Reading a minibinder's interface with a Lactococcus regulator

The binder covers a largely helical surface of a helix-turn-helix transcriptional regulator from Lactococcus, where exposed hydrophobic side chains lie beside several glutamates. It is an 83-residue minibinder that meets this surface mainly with its first and third helices.

Target sequence: MESFSERLIYLRNSHNLTPKEVREAMELSPATYSRYEKGLRVPNNEMILNFAMFYEVSPMYMLGFSHLQNGEDFLLDVLEEIESEDTPEGLKAKYALKEYRKKFAE

Starting binder sequence: MLTREGKRNLLKVGSLATDFYIKHGLKPSKKRFKKFAKKRDKIVEKIAKKDNIPFNKMKLIAIDFSAHQYNLVMRIKKAKKLQ

Co-folded model of the target and the binder:
Amino acid sequence: MESFSERLIYLRNSHNLTPKEVREAMELSPATYSRYEKGLRVPNNEMILNFAMFYEVSPMYMLGFSHLQNGEDFLLDVLEEIESEDTPEGLKAKYALKEYRKKFAE
Amino acid sequence: MLTREGKRNLLKVGSLATDFYIKHGLKPSKKRFKKFAKKRDKIVEKIAKKDNIPFNKMKLIAIDFSAHQYNLVMRIKKAKKLQ
């Protein structure tokens, strides 16, 4: 799973931004921002949320808990994994996916 | 990384939150929210311990996941009412 620092670099490059542009938007010193990109500084939740909002991605993606930048896509993946279970959660997942595929997919 | 059990419990948290906000709206009283949040946090703690995730990070994940689940449920309900 890609680290927070690897995801920061990826997002900056994919948005065609320089480190200066990002650190100025985030109100970070050059040293602090550099440490985030080098993996030498662990972000707190506030910083994770600030980067997630700036890049318009899910905090789950920023934390490395999903390879998907879109939080709804992660929800759908979880529903697809759980829908086969003989549990209340599995039944709810089956229903939600049936309705989603009928109304909103493709 | 969340386990399958962690994902199932994440759906349980999302369902708890969705039911709460459908029943009480998006601006619930502080008393009702505190009671709900206590129940939510117990499940979040279980996930965090089982899957070796710091509690504060798992809570962030659970809140974000629950928001997406709420929005999906509301879109489904709206679509069904229009039929």

Every structure here is computed, and every gain, loss or tie is likewise a calculated estimate rather than a measurement. Each step alters the incumbent, the best design so far, and is compared with it.

Q: What happens when the binder's Arg8 goes to Phe in helix 1 and Arg75 to Tyr in helix 3?

A: The pair is predicted to be very harmful. Arg8 forms a salt bridge with the target's Glu85, and Arg75 with its Glu72. Phe8 instead rests against target Ile82, Thr87 and Glu89, and Tyr75 against Lys103. Losing the charge pairs probably costs more than the rings return, though neither change is tested alone.

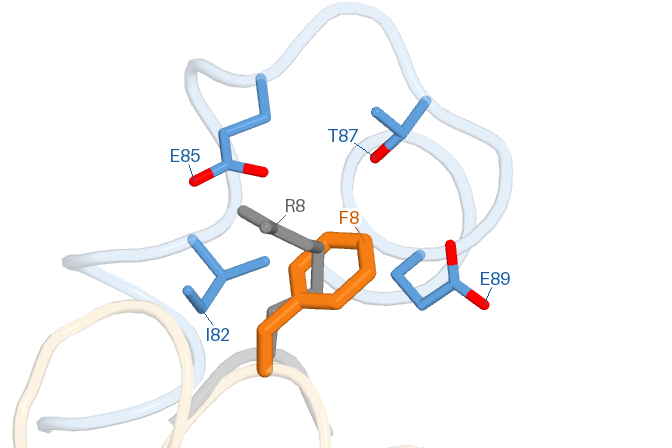
Arg8 to Phe beside target Ile82, Glu85, Thr87 and Glu89, with the old side chain gray, the new one orange and target residues blue. In every panel, a dashed line is a polar contact in that particular model; the text counts only contacts that most of the models share.

Q: Does changing the binder's Lys81 to Arg, in helix 3, matter?

A: It is predicted to be harmless, but no gain, so the incumbent stays. Neither side chain makes lasting contact with the target, and the charge is preserved.

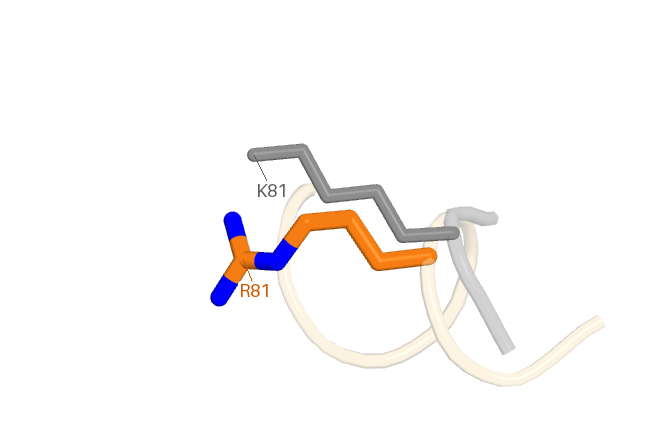
Lys81 to Arg, with no target residue near enough to draw.

Q: What about Asn56 to Asp with His68 to Lys, both in the binder's helix 3?

A: These are expected neither to help nor to hurt, and are not kept. Position 56 still hydrogen-bonds to target Asn45 through its backbone, which needs no particular side chain. Lys68 lies against target Gly71 as histidine does.

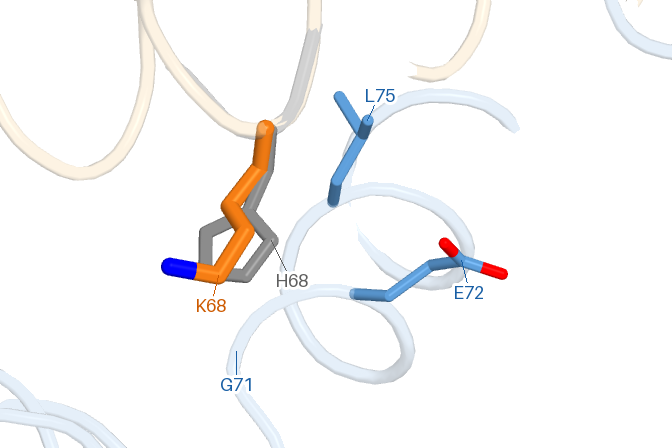
His68 to Lys near target Gly71, Glu72 and Leu75.

Q: How does the binder fare with Lys12 to Asp in helix 1 and Asp64 to Trp in helix 3?

A: The combination is expected to hurt badly. In the incumbent, Lys12 grazes target Glu89, while Asp64 hydrogen-bonds to target Ser58 and sits against Pro59. The variant cannot be placed reliably, so its contacts are unknown. Repulsion at position 12 and crowding at 64 are both plausible.

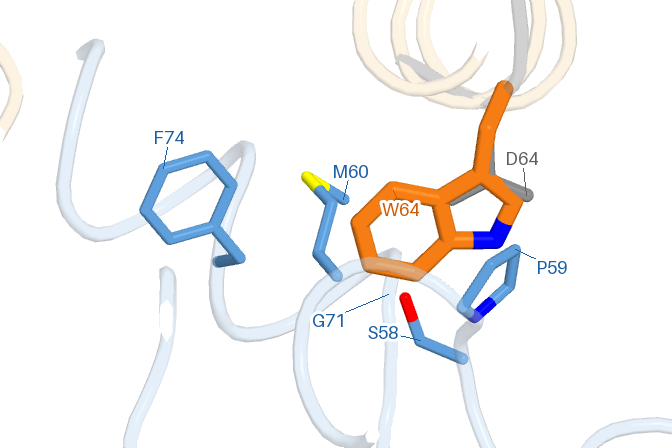
Asp64 to Trp, overlaid on the earlier design's pose, near target Ser58, Pro59, Met60, Gly71 and Phe74.

Q: What does Leu11 to Phe do in the binder's helix 1?

A: The prediction is a harmless swap, and leucine stays. Leu11 nestles against target Val78, Leu79 and Ile82. The ring keeps the latter two and trades Val78 for Glu89, Lys92 and Ala93, suggesting that this patch has room for a larger hydrophobic group.

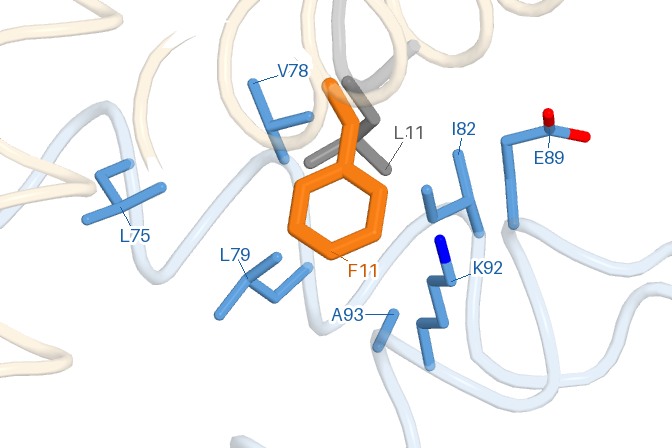
Leu11 to Phe among target Val78, Leu79, Ile82, Glu89, Lys92 and Ala93.

Q: And Lys7 to Tyr, a turn earlier in that helix?

A: This is predicted to be harmful. The binder's Lys7 lies along target Val78 and Ile82 and forms a salt bridge with Glu81. Tyrosine still touches Val78 and Glu81 and reaches Phe74, but leaves Ile82 and cannot pair charges. The missing salt bridge is a likely cause.

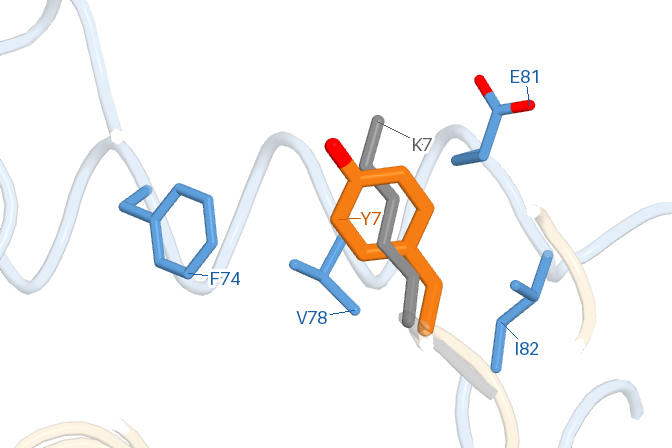
Lys7 to Tyr beside target Phe74, Val78, Glu81 and Ile82.

Q: What follows from Arg4 to Val in the binder's helix 1 and Leu72 to Ala in helix 3?

A: Together they are expected to hurt greatly. Arg4 makes salt bridges with target Glu81 and Glu85 and hydrogen-bonds to Ser84 and the Glu81 backbone; valine merely brushes that area. Leu72 fits against target Leu75 and Tyr100, whereas alanine scarcely reaches Leu75. Either shortening could explain the drop.

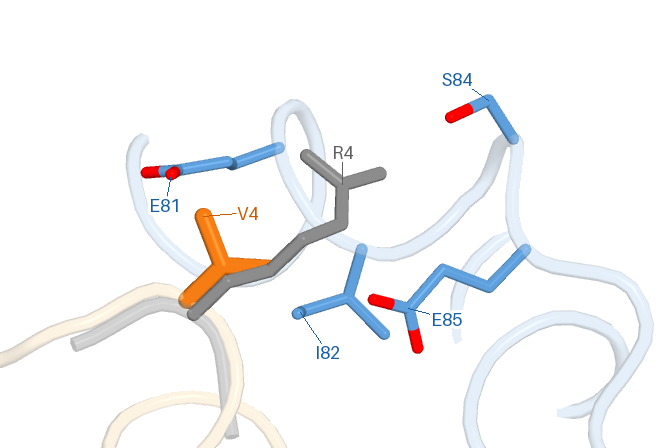
Arg4 to Val near target Glu81, Ile82, Ser84 and Glu85.

Q: How do Ile61 to Leu and His68 to Asn, in the binder's helix 3, turn out?

A: They are predicted to be very helpful, and this design becomes the incumbent. Leu61 touches the same target residues as isoleucine: Met60, Leu63 and Phe65. Asn68 stays on target Gly71 and adds a hydrogen bond to the Glu72 backbone. That bond may contribute, as may leucine's shape and greater liking for helices, but the credit belongs to the pair.

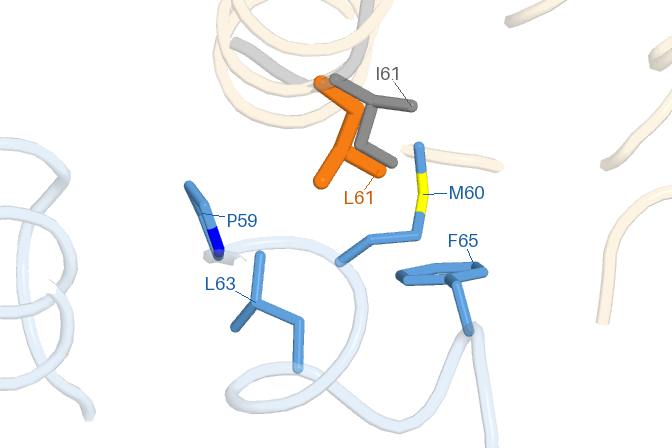
Ile61 to Leu against target Pro59, Met60, Leu63 and Phe65.

Q: What if the binder's Leu11 and Leu61 each go to Glu?

A: The predicted harm is large. Glu11 gives up target Val78 and Leu79, lying instead by Ile82, Glu89 and Lys92. Glu61 loses target Leu63 and Phe65 and hardly meets Met60. The binder shifts, and its hydrogen bonds to target Pro43 and Asn45 disappear. Charged groups probably suit these oily patches poorly.

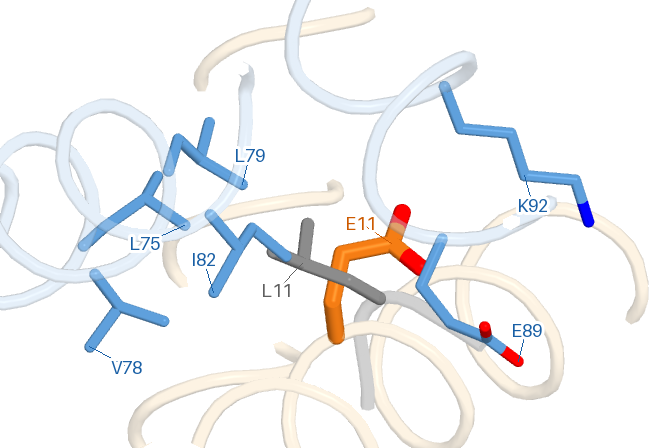
Leu11 to Glu near target Val78, Leu79, Ile82, Glu89 and Lys92.

Q: What is the effect of Gly6 to Ser in the binder's helix 1?

A: It is expected to help, and Ser6 joins the incumbent. Neither residue has a persistent target contact, so direct contacts do not explain the gain. Replacing flexible glycine may steady the helix. Elsewhere, binder Leu2 now meets target Phe65 and binder Leu61 meets Pro59, while binder Asp64 loses its bond to Ser58.

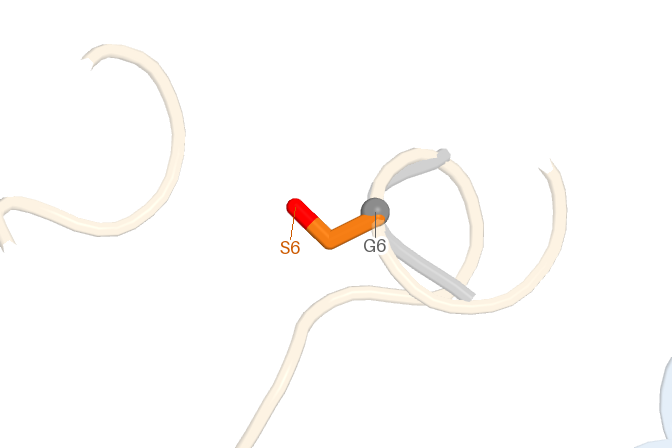
Gly6 to Ser, with no target residue within drawing range.

Q: Where do Arg8 to Glu and Ser15 to Gln, both in helix 1, leave the binder?

A: This step is predicted to be harmful. Glu8 touches target Ile82, but puts a negative charge near Glu85, the arginine's salt-bridge partner. Position 15 only skims target Lys92 before and after, so the charge reversal is the likelier cause.

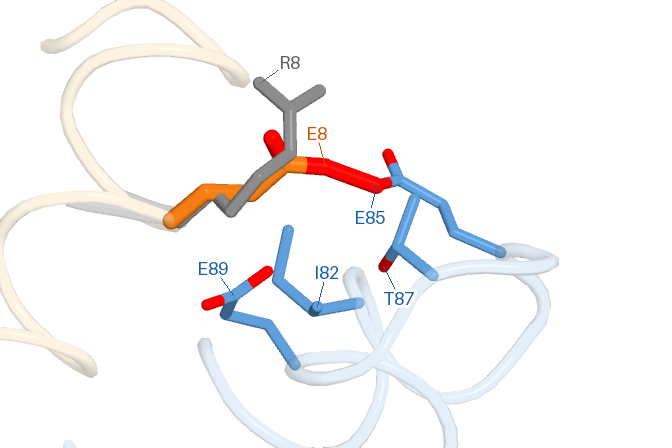
Arg8 to Glu beside target Ile82, Glu85, Thr87 and Glu89.

Q: What comes of Arg8 to Trp with Phe65 to Asn in the binder's helix 3?

A: Expect these to hurt severely. Trp8 covers target Ile82, Glu85 and Glu89 without a salt bridge. The binder's Phe65 sits among target Met60, Phe74, Leu75 and Val78, a hydrophobic cluster that the small, polar asparagine hardly reaches. Both losses may count.

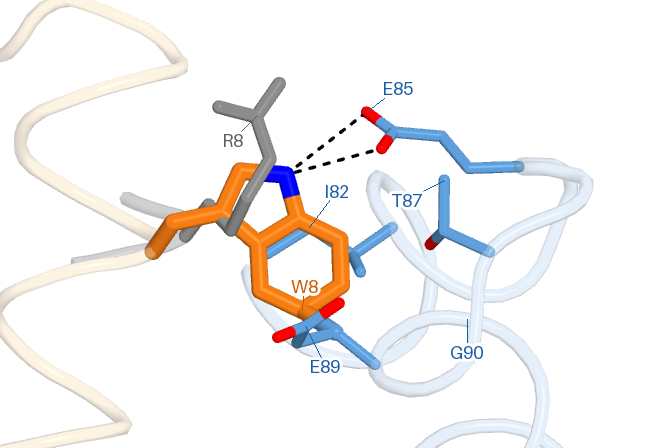
Arg8 to Trp near target Ile82, Glu85, Thr87, Glu89 and Gly90.

Q: How does the binder respond to Asn68 to Gln?

A: The change is predicted to be harmless, with no advantage, so asparagine remains. Glutamine keeps the contact with target Gly71 but drops the hydrogen bond to the Glu72 backbone. That bond therefore seems dispensable, and a doubtful explanation for the earlier gain.

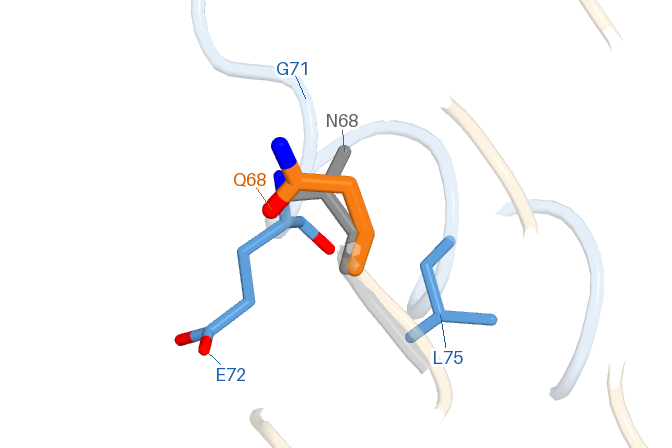
Asn68 to Gln by target Gly71, Glu72 and Leu75.

Q: What about its neighbor, Gln69 to Phe?

A: It is expected to hurt. Both side chains rest on target Leu75, so the ring finds no new partner. Binder Phe65 loses target Met60, while binder Ser15 gains a hydrogen bond to target Lys92. The bulk may disturb the fit, but the contacts give no clear reason.

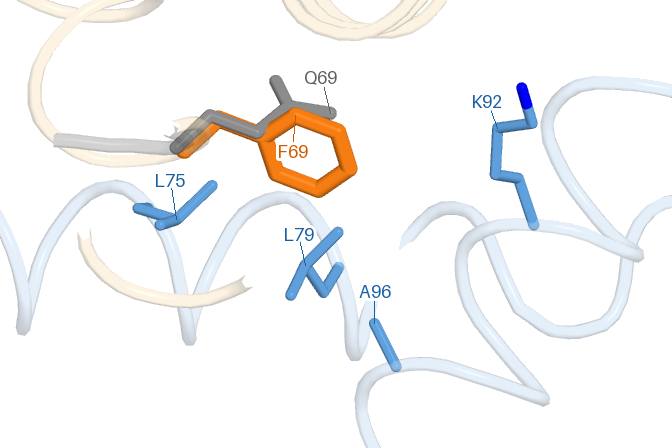
Gln69 to Phe near target Leu75, Leu79, Lys92 and Ala96.

Q: What results from Arg8 to Ile with Ile76 to Lys in the binder's helix 3?

A: The two are predicted to be strongly harmful. Ile8 touches target Ile82, Glu85 and Glu89, but the salt bridge is gone. Lys76 lies against target Glu99 as isoleucine does, without forming one. Nearby, binder Ala79 loses target Lys103 and Phe104, and binder Lys80 loses its hydrogen bond to Tyr95, so both helices may suffer.

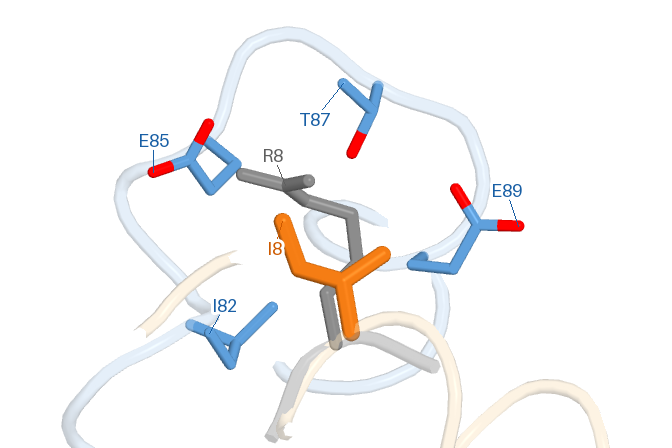
Arg8 to Ile beside target Ile82, Glu85, Thr87 and Glu89.

Q: How does Leu11 to Asn affect the binder?

A: This single change is expected to hurt a great deal. Of leucine's target partners, Val78, Leu79 and Ile82, asparagine keeps only Ile82. Since phenylalanine is tolerated and glutamate appears in a much poorer design, the position seems to need hydrophobic bulk.

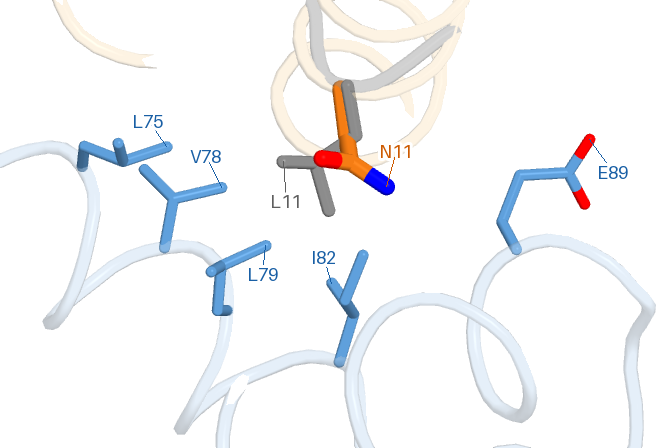
Leu11 to Asn among target Leu75, Val78, Leu79, Ile82 and Glu89.

Q: What does the binder make of Lys7 to Arg?

A: Harmless is the prediction, and the incumbent keeps lysine. Arginine preserves the contact with target Val78 and the salt bridge with Glu81, and adds another with Asp77, though a few contacts elsewhere lapse. Set beside tyrosine, this suggests that positive charge matters here, while an extra pairing brings no net gain.

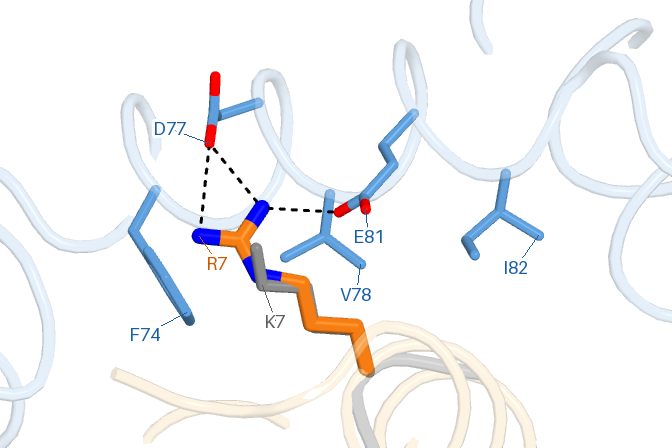
Lys7 to Arg near target Phe74, Asp77, Val78, Glu81 and Ile82.

Q: What happens with Asn56 to His and Leu60 to His in the binder's helix 3?

A: Considerable harm is predicted. His56 loses the backbone hydrogen bond to target Asn45. Leu60 lies against target Asn45, Ile48 and Leu49, but His60 keeps only Leu49, and binder Lys57 loses its bond to the backbone of target Pro43. The polar rings probably unseat this end of the helix, with the blame undivided.

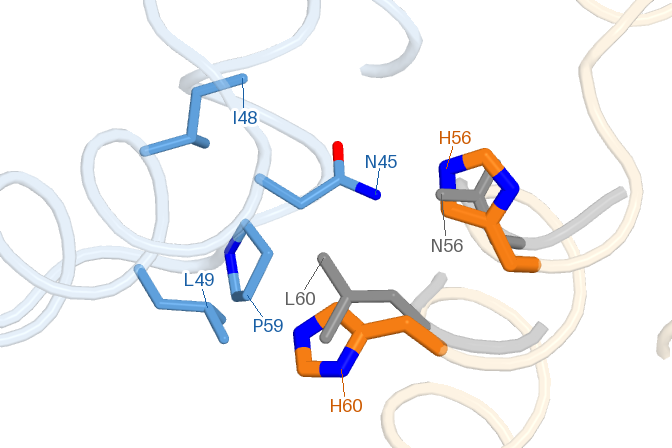
Leu60 to His and Asn56 to His near target Asn45, Ile48, Leu49 and Pro59.

The best design overall carries Gly6 to Ser, Ile61 to Leu and His68 to Asn. It is predicted to be far better than the start, with a confidently modelled interface.

Final binder sequence: MLTRESKRNLLKVGSLATDFYIKHGLKPSKKRFKKFAKKRDKIVEKIAKKDNIPFNKMKLLAIDFSANQYNLVMRIKKAKKLQ

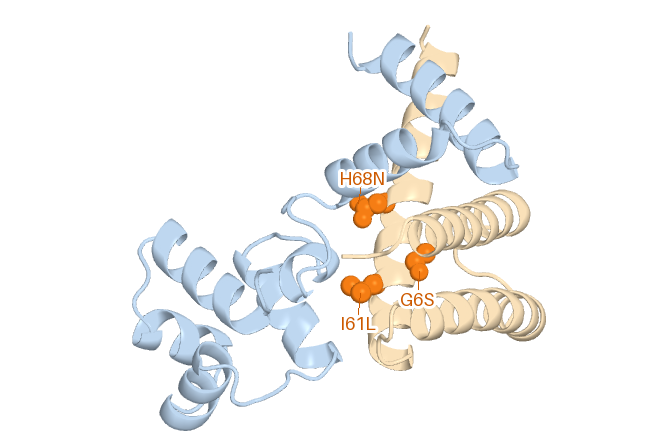
The whole final complex, with the target pale blue, the binder pale orange and side chains that differ from the start as orange spheres.

Against this target, the predictions favor a hydrophobic middle with positive charges alongside. Binder position 11 needs a sizeable nonpolar side chain, leucine or phenylalanine, for the patch around target Leu79 and Ile82. Position 7 favors lysine or arginine facing target Glu81. Paired changes give less direct support for binder Leu60, Leu61, Phe65 and Leu72 on the hydrophobic surface, and for Arg4, Arg8 and Arg75 facing target glutamates. Serine is preferred to glycine at position 6, and Leu61 does well with either asparagine or glutamine at 68.

The predictions argue against putting polar or much smaller residues at the hydrophobic positions, removing or reversing the charges that pair with glutamates, and placing phenylalanine at 69. Tryptophan at 64 is also suspect, though it is tested only with another change.